Mutating a nanobody against a DUF4176 domain-containing protein

Target, a DUF4176 domain-containing protein from Eubacteriales: MVKYLPIGTIVLLKNTKKRLMIYGRKETHLESKQVFDYIGCLFPEGYIDDDFVFFFNEDQIGKVTHMGLNDPEDEAFISEYLNTDNAAAFK

Starting nanobody: QVQLVESGGGSVQAGGSLRLSCVASGDLSSISYMGWFRQAPGKEREGVAALNVDDGSTYYADSVKGRFTVSLDNAKNTVYLQMNSLKPEDTALYYCAAWDTFGDDKVIGKPLMYWGQGTQVTVSA

The site combines a lysine-rich target loop, Lys14 to Lys18, with strands bearing Leu13, His29, Phe36, Leu42 and Phe54 to Phe56. The binder meets the loop with CDR1, CDR2 and Asp100 of CDR3, while CDR3 residues 107 to 112 reach the strands and target Asp51. Numbering is sequential along each chain, and mutations always refer to the binder. All structures and outcomes here are computed, and no affinity is measured. Each trial modifies the incumbent, the best design so far, and is compared with it.

Trial 1 is Val53→Thr, at a CDR2 residue that grazes target Lys17. Under this mutation, predicted binding is essentially unaffected. Threonine, similar in shape but polar, makes the same faint contact. The starting design stays.

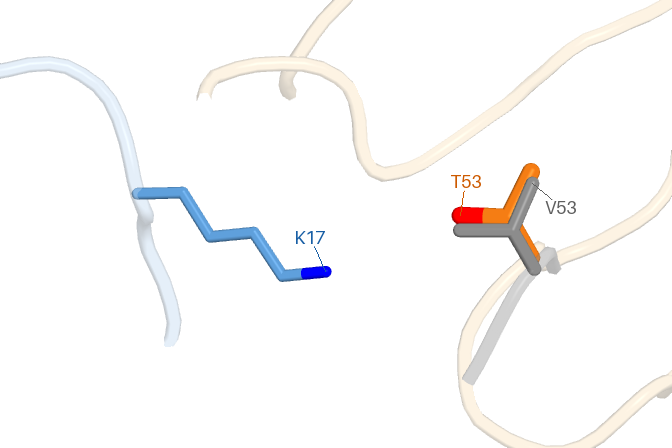
Val53→Thr near target Lys17, with the old side chain gray, the new one orange and target residues blue. These views use one predicted model apiece and draw its polar contacts as dashes; the text follows the consensus of the predictions, so the two can differ.

Trial 2 is Ser32→Asp + Asp100→Phe + Thr101→Ser + Lys106→Leu. Ser32 rests against target Lys17, while Asp100 lies along target residues 16 to 18 and hydrogen-bonds to the backbone of both lysines. The other two make only light contact. All told, the variant is predicted to bind more weakly and is dropped. No reliable pose emerges. Phenylalanine cannot reproduce the aspartate's hydrogen bonds, but its share of the loss is unknown.

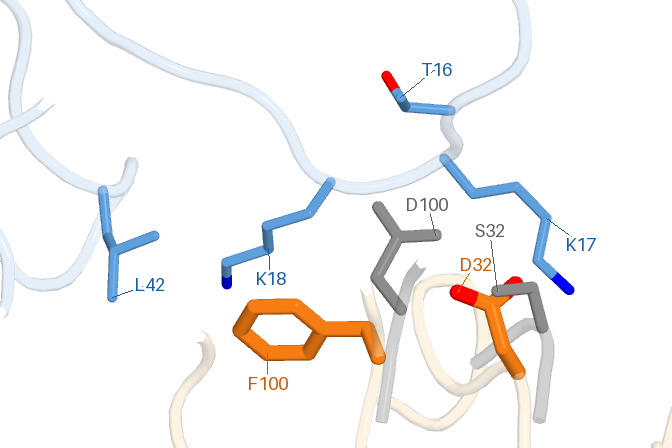
Asp100→Phe and Ser32→Asp beside target Thr16, Lys17, Lys18 and Leu42.

Trial 3 is Ser32→Asn + Asp100→Leu + Val107→Pro + Gly109→Asn. Besides the two loop contacts, this changes a valine nestled against target Leu13, Phe56 and Gln60 and a glycine skimming target Val53 and Phe54. Assessed against the target, the variant shows no real change in predicted affinity and is not kept. The pose shifts: Leu100 retains only packing on target Lys18, Pro107 loses steady contact, and binder Ile108 and Lys110 lose a backbone hydrogen bond and a salt bridge, respectively. New contacts may compensate, as Asn109 bonds to the target Phe55 backbone and binder Phe102 meets target Lys18 and Leu42.

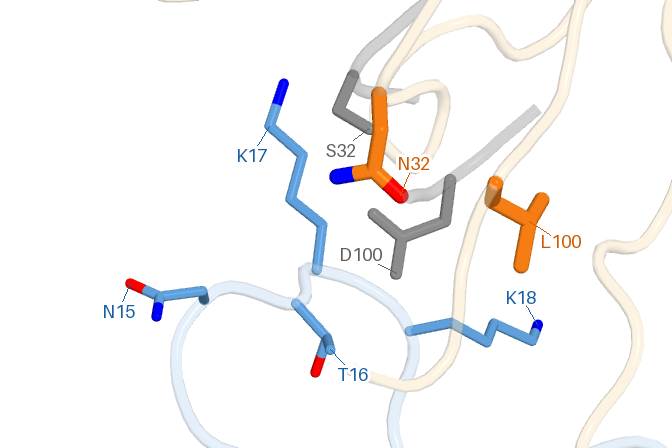
Asp100→Leu and Ser32→Asn beside target Asn15 to Lys18.

Trial 4 is Ile31→Ser + Lys106→Tyr + Ile108→Tyr + Lys110→Asn. The Ile31 backbone bonds to target Lys17, Lys106 is peripheral, Ile108 sits against target His29, Phe36 and Phe55, and Lys110 forms a salt bridge with target Asp51. Put simply, these mutations are predicted to make the binder stick far less tightly, and they are discarded. The binder cannot be placed with confidence. Crowding at 108 and the missing charge at 110 are both plausible causes.

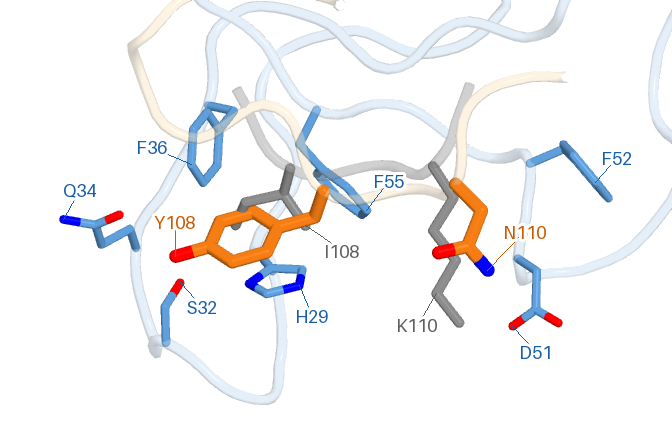
Ile108→Tyr and Lys110→Asn with target residues including His29, Phe36, Asp51 and Phe55.

Trial 5 is Thr101→Asp, in CDR3, where threonine brushes target Asn15 and Thr16. Under this mutation, modelled binding is about the same. Aspartate stays just as marginal, and although neighbouring Phe102 gains contact with target Lys18, the incumbent holds.

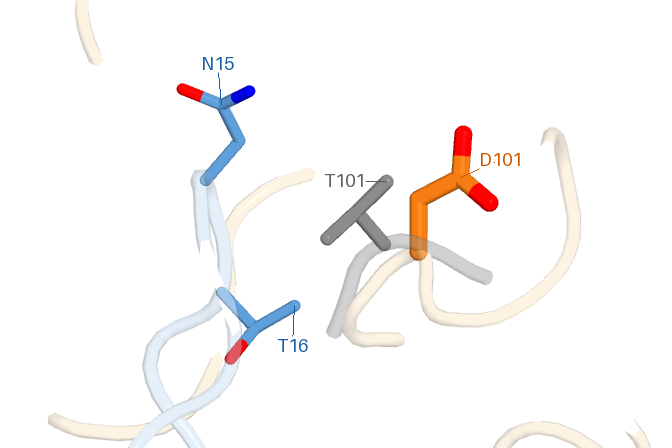
Thr101→Asp near target Asn15 and Thr16.

Trial 6 is Pro111→Thr, at a CDR3 residue just within reach of target Phe52 and Phe54. All told, the variant is expected to bind more weakly, so proline stays. The pose becomes uncertain, which such light contacts do not explain. Proline's ring may brace the backbone between Lys110 and Leu112, both of which engage the target.

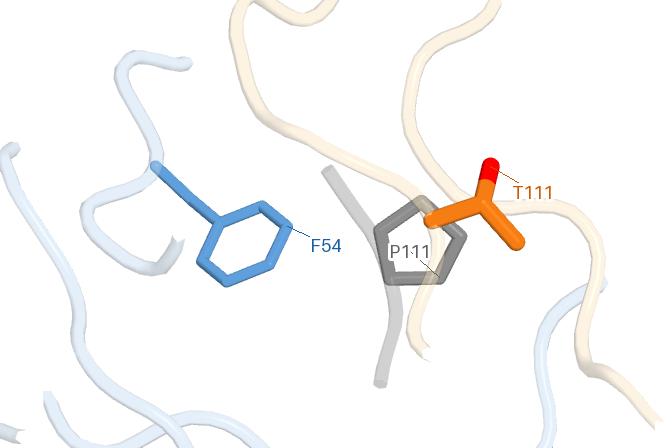
Pro111→Thr near target Phe54.

Trial 7 is Ser32→Lys, replacing the CDR1 serine against target Lys17. The variant shows no appreciable change in computed affinity and is set aside. Lysine hydrogen-bonds to the target Asn15 backbone and binder Phe102 meets target Lys18, but binder Leu112 slips off target Leu42. Gains and losses may cancel.

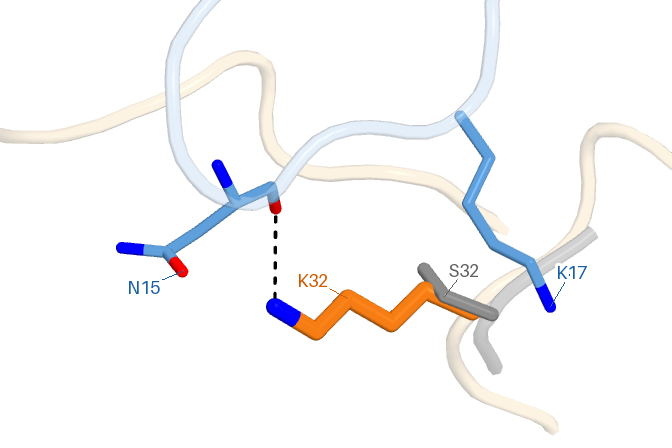
Ser32→Lys beside target Asn15 and Lys17.

Trial 8 is Ser30→Asp + Asp104→Ser + Gly109→Asp + Tyr114→Leu. Ser30 leans on target Lys18, while the others lightly touch target Gln60, Val53 and Phe54, and Glu45, respectively. Put simply, the binder is predicted to stick much less tightly, and the set is rejected. There is no dependable pose. Since asparagine at 109 was tolerated in trial 3, negative charge near target Asp49 and Asp51 is one suspect, though it is not tested alone.

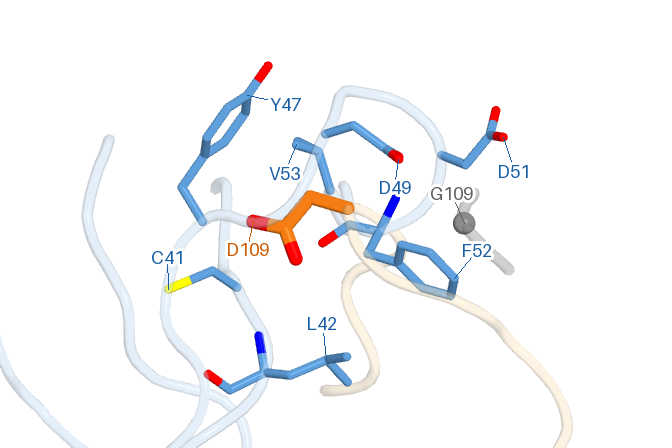
Gly109→Asp, with the variant laid onto the earlier design's pose, near target Leu42, Asp49, Asp51, Phe52 and Val53.

Trial 9 is Ile108→Phe. The isoleucine fits against target His29, Phe36 and Phe55, and pairs backbone to backbone with Phe55. Under this mutation, predicted binding is worse, and isoleucine is retained. No convincing pose remains. Because phenylalanine is also hydrophobic, shape probably matters here: a flat ring may not fit where a compact, branched side chain does.

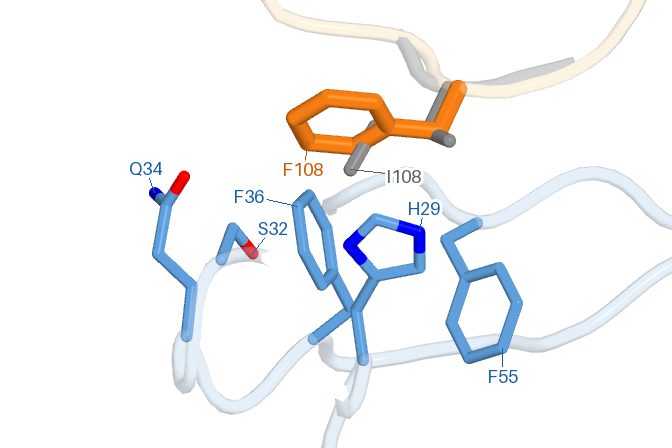
Ile108→Phe among target residues including His29, Phe36 and Phe55.

Trial 10 is Ser32→Asp + Asp100→Phe + Lys106→Gly + Ile108→Pro. Ser32 and Asp100 contact the target's lysine loop, Lys106 skirts target Phe36, Phe55 and Gln60, and Ile108 pairs with the target strand. All told, the variant is predicted to bind far more weakly and is dropped. Its placement is unreliable. Proline lacks a backbone NH and could disrupt that pairing, adding to any cost of the two mutations shared with trial 2.

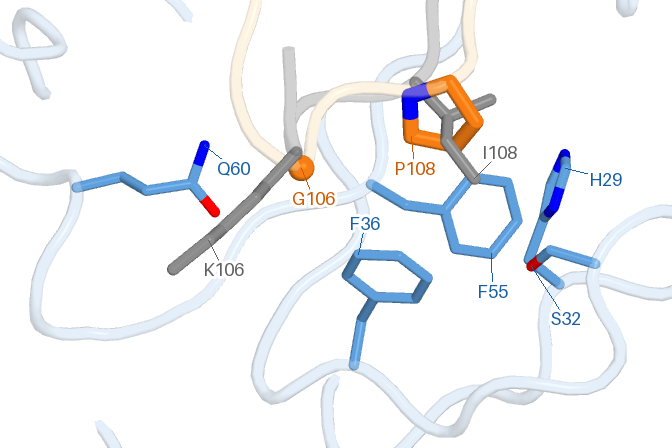
Ile108→Pro and Lys106→Gly near target His29, Phe36, Phe55 and Gln60.

Trial 11 is Ser32→Asn + Tyr33→Thr + Val53→Thr + Thr101→Asp. Ser32 lies against target Lys17, Tyr33 has no stable contact, and the other two graze the same target loop. The variant shows a gain in predicted affinity and becomes the incumbent, carrying all four mutations forward. Asn32 hydrogen-bonds to the target Asn15 backbone while still packing on Lys17. Neither new threonine holds a steady contact, and binder Ser30, Ile31 and Leu112 each lose one. The mutations at 53 and 101 were neutral alone, which points toward Asn32, Thr33 or the combination without settling the credit.

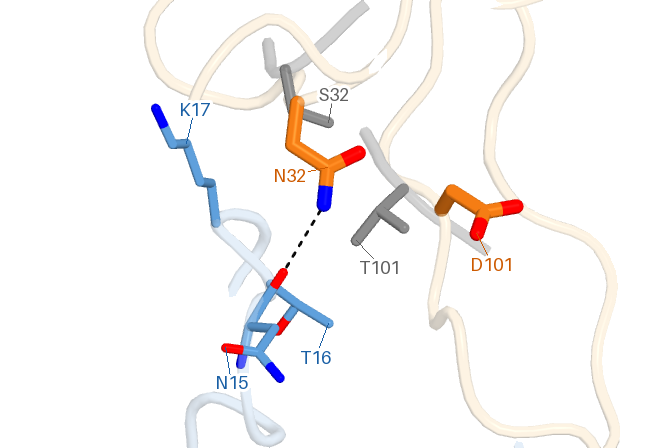
Ser32→Asn and Thr101→Asp beside target Asn15, Thr16 and Lys17.

Trial 12 is Ser30→Phe, at a CDR1 serine that now only brushes target Lys17 and Lys18. Put simply, the binder is expected to stick much as before, and serine stays. The ring lies against target Lys18, but covering a flexible lysine may offer little.

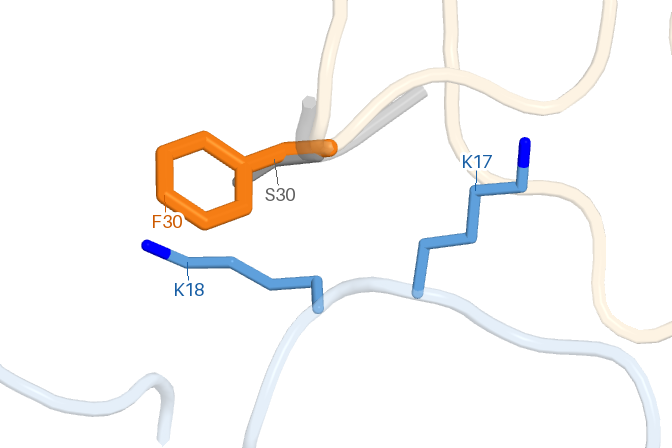
Ser30→Phe near target Lys17 and Lys18.

Trial 13 is Asp104→Thr, at a CDR3 residue in faint contact with target Gln60. Under this mutation, predicted binding is better, giving a new incumbent. Threonine's own contact is equally faint, but binder Lys106 settles against target Gln60 and Leu112 regains target Leu42, while Ile108 loses its packing on target Phe55. The benefit seems indirect, perhaps because a small, neutral, branched residue helps CDR3 seat itself.

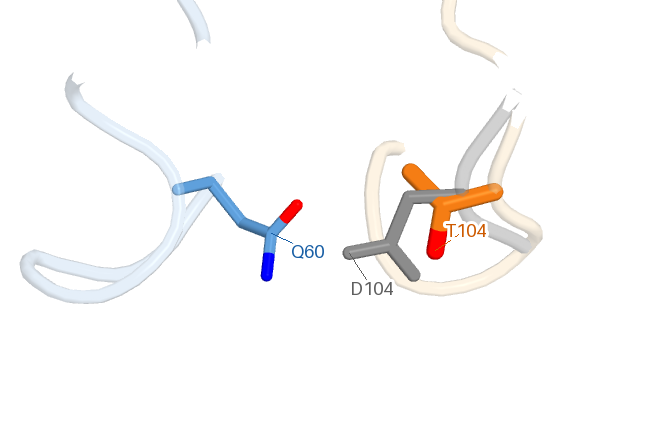
Asp104→Thr near target Gln60.

Trial 14 is Ser30→Asn, with the serine once again resting on target Lys18. All told, the variant is predicted to bind about as well and is not adopted. Asparagine preserves that contact, while binder Leu112 leaves target Leu42. Position 30 appears tolerant of neutral side chains.

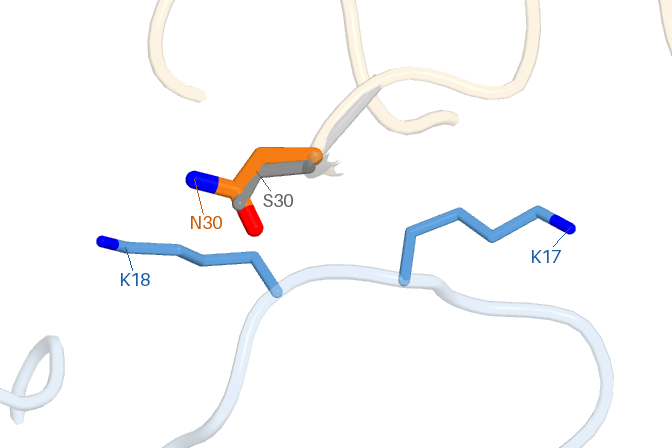
Ser30→Asn near target Lys17 and Lys18.

Trial 15 is Thr104→Leu, replacing the threonine that skims target Gln60. The variant shows a large loss in computed affinity, so threonine remains. Leucine finds no lasting contact, and binder Val107 parts from target Gln60. These small changes hardly explain the drop, but removing aspartate's charge is evidently not enough. Threonine's size or hydroxyl may help shape the loop.

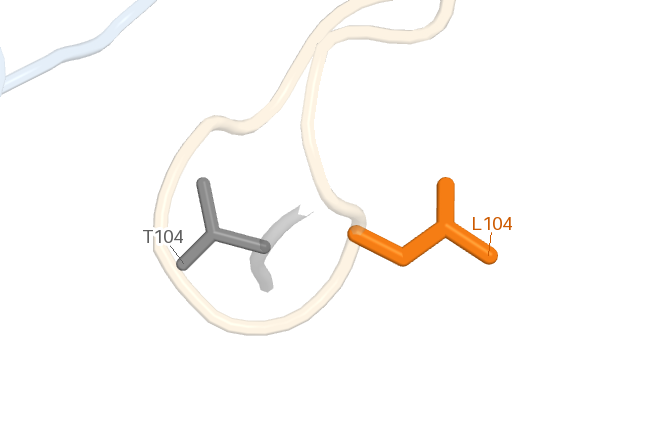
Thr104→Leu, with the old binder laid onto the new pose and no target residue close enough to draw.

Trial 16 is Ile31→Met, at a CDR1 residue now only grazing target Lys17. Put simply, the modelled binder sticks much as before, and the incumbent stands. Methionine is just as peripheral, so the hydrophobic swap probably goes unfelt by the target.

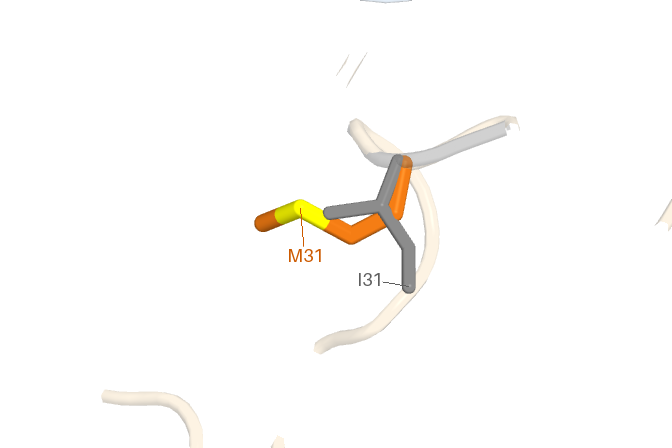
Ile31→Met, with no target residue close enough to draw.

Trial 17 is Asp100→Thr + Asp101→Thr + Thr104→Asp + Asp105→Glu. Asp100 bonds to the backbone of target Lys17 and Lys18, residues 101 and 104 make light contacts, and Asp105 makes no steady one. Under these mutations, predicted binding is far worse, and none is kept. No trustworthy pose results. The set undoes the helpful change at 104 and removes two carboxylates near the lysine loop, and either could contribute.

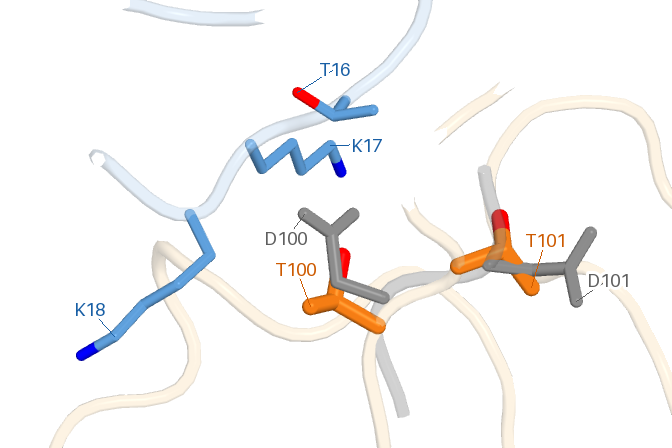
Asp100→Thr and Asp101→Thr beside target Thr16, Lys17 and Lys18.

The best design comes from trial 13 and carries Ser32→Asn + Tyr33→Thr + Val53→Thr + Thr101→Asp + Asp104→Thr. It is predicted to bind far better than the start, with a confidently modelled interface.

Final nanobody: QVQLVESGGGSVQAGGSLRLSCVASGDLSSINTMGWFRQAPGKEREGVAALNTDDGSTYYADSVKGRFTVSLDNAKNTVYLQMNSLKPEDTALYYCAAWDDFGTDKVIGKPLMYWGQGTQVTVSA

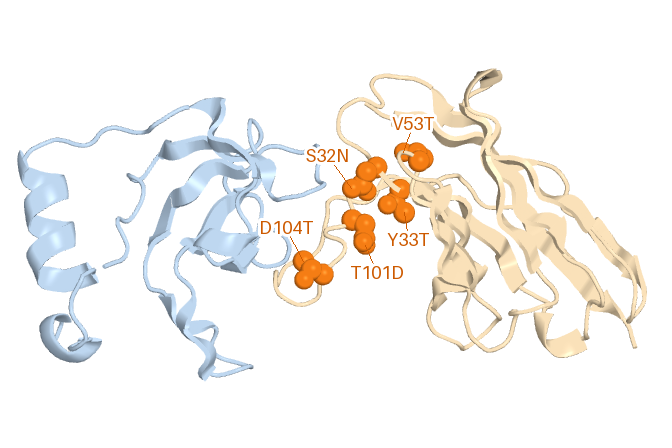
The final complex, with the target pale blue, the binder pale orange and side chains that differ from the start as orange spheres.

At the target's lysine loop, the predictions favor polar and acidic partners: binder Asn32 bonding to the Asn15 backbone, Asp54 forming a salt bridge with Lys17, and Asp100 bonding to the backbone of Lys17 and Lys18. On and around the strands they favor hydrophobic ones: binder Phe102 on target Leu13 and Phe54, Val107 on Leu13, Phe56 and Gln60, Ile108 on His29 and Phe36 with its backbone paired to Phe55, and Leu112 on Leu42 and Phe52. Binder Lys110 supplies the positive charge for target Asp51.

The predictions also favor keeping binder Thr104 and Pro111, which probably support the shape of CDR3, whereas positions 30, 31 and 53 tolerate some change. They argue against Phe108, Leu104 and Thr111, each unfavorable alone. Tyrosine or proline at 108, aspartate at 32 or 109, phenylalanine or threonine at 100 and asparagine at 110 also warrant caution, although that evidence comes only from combined mutations.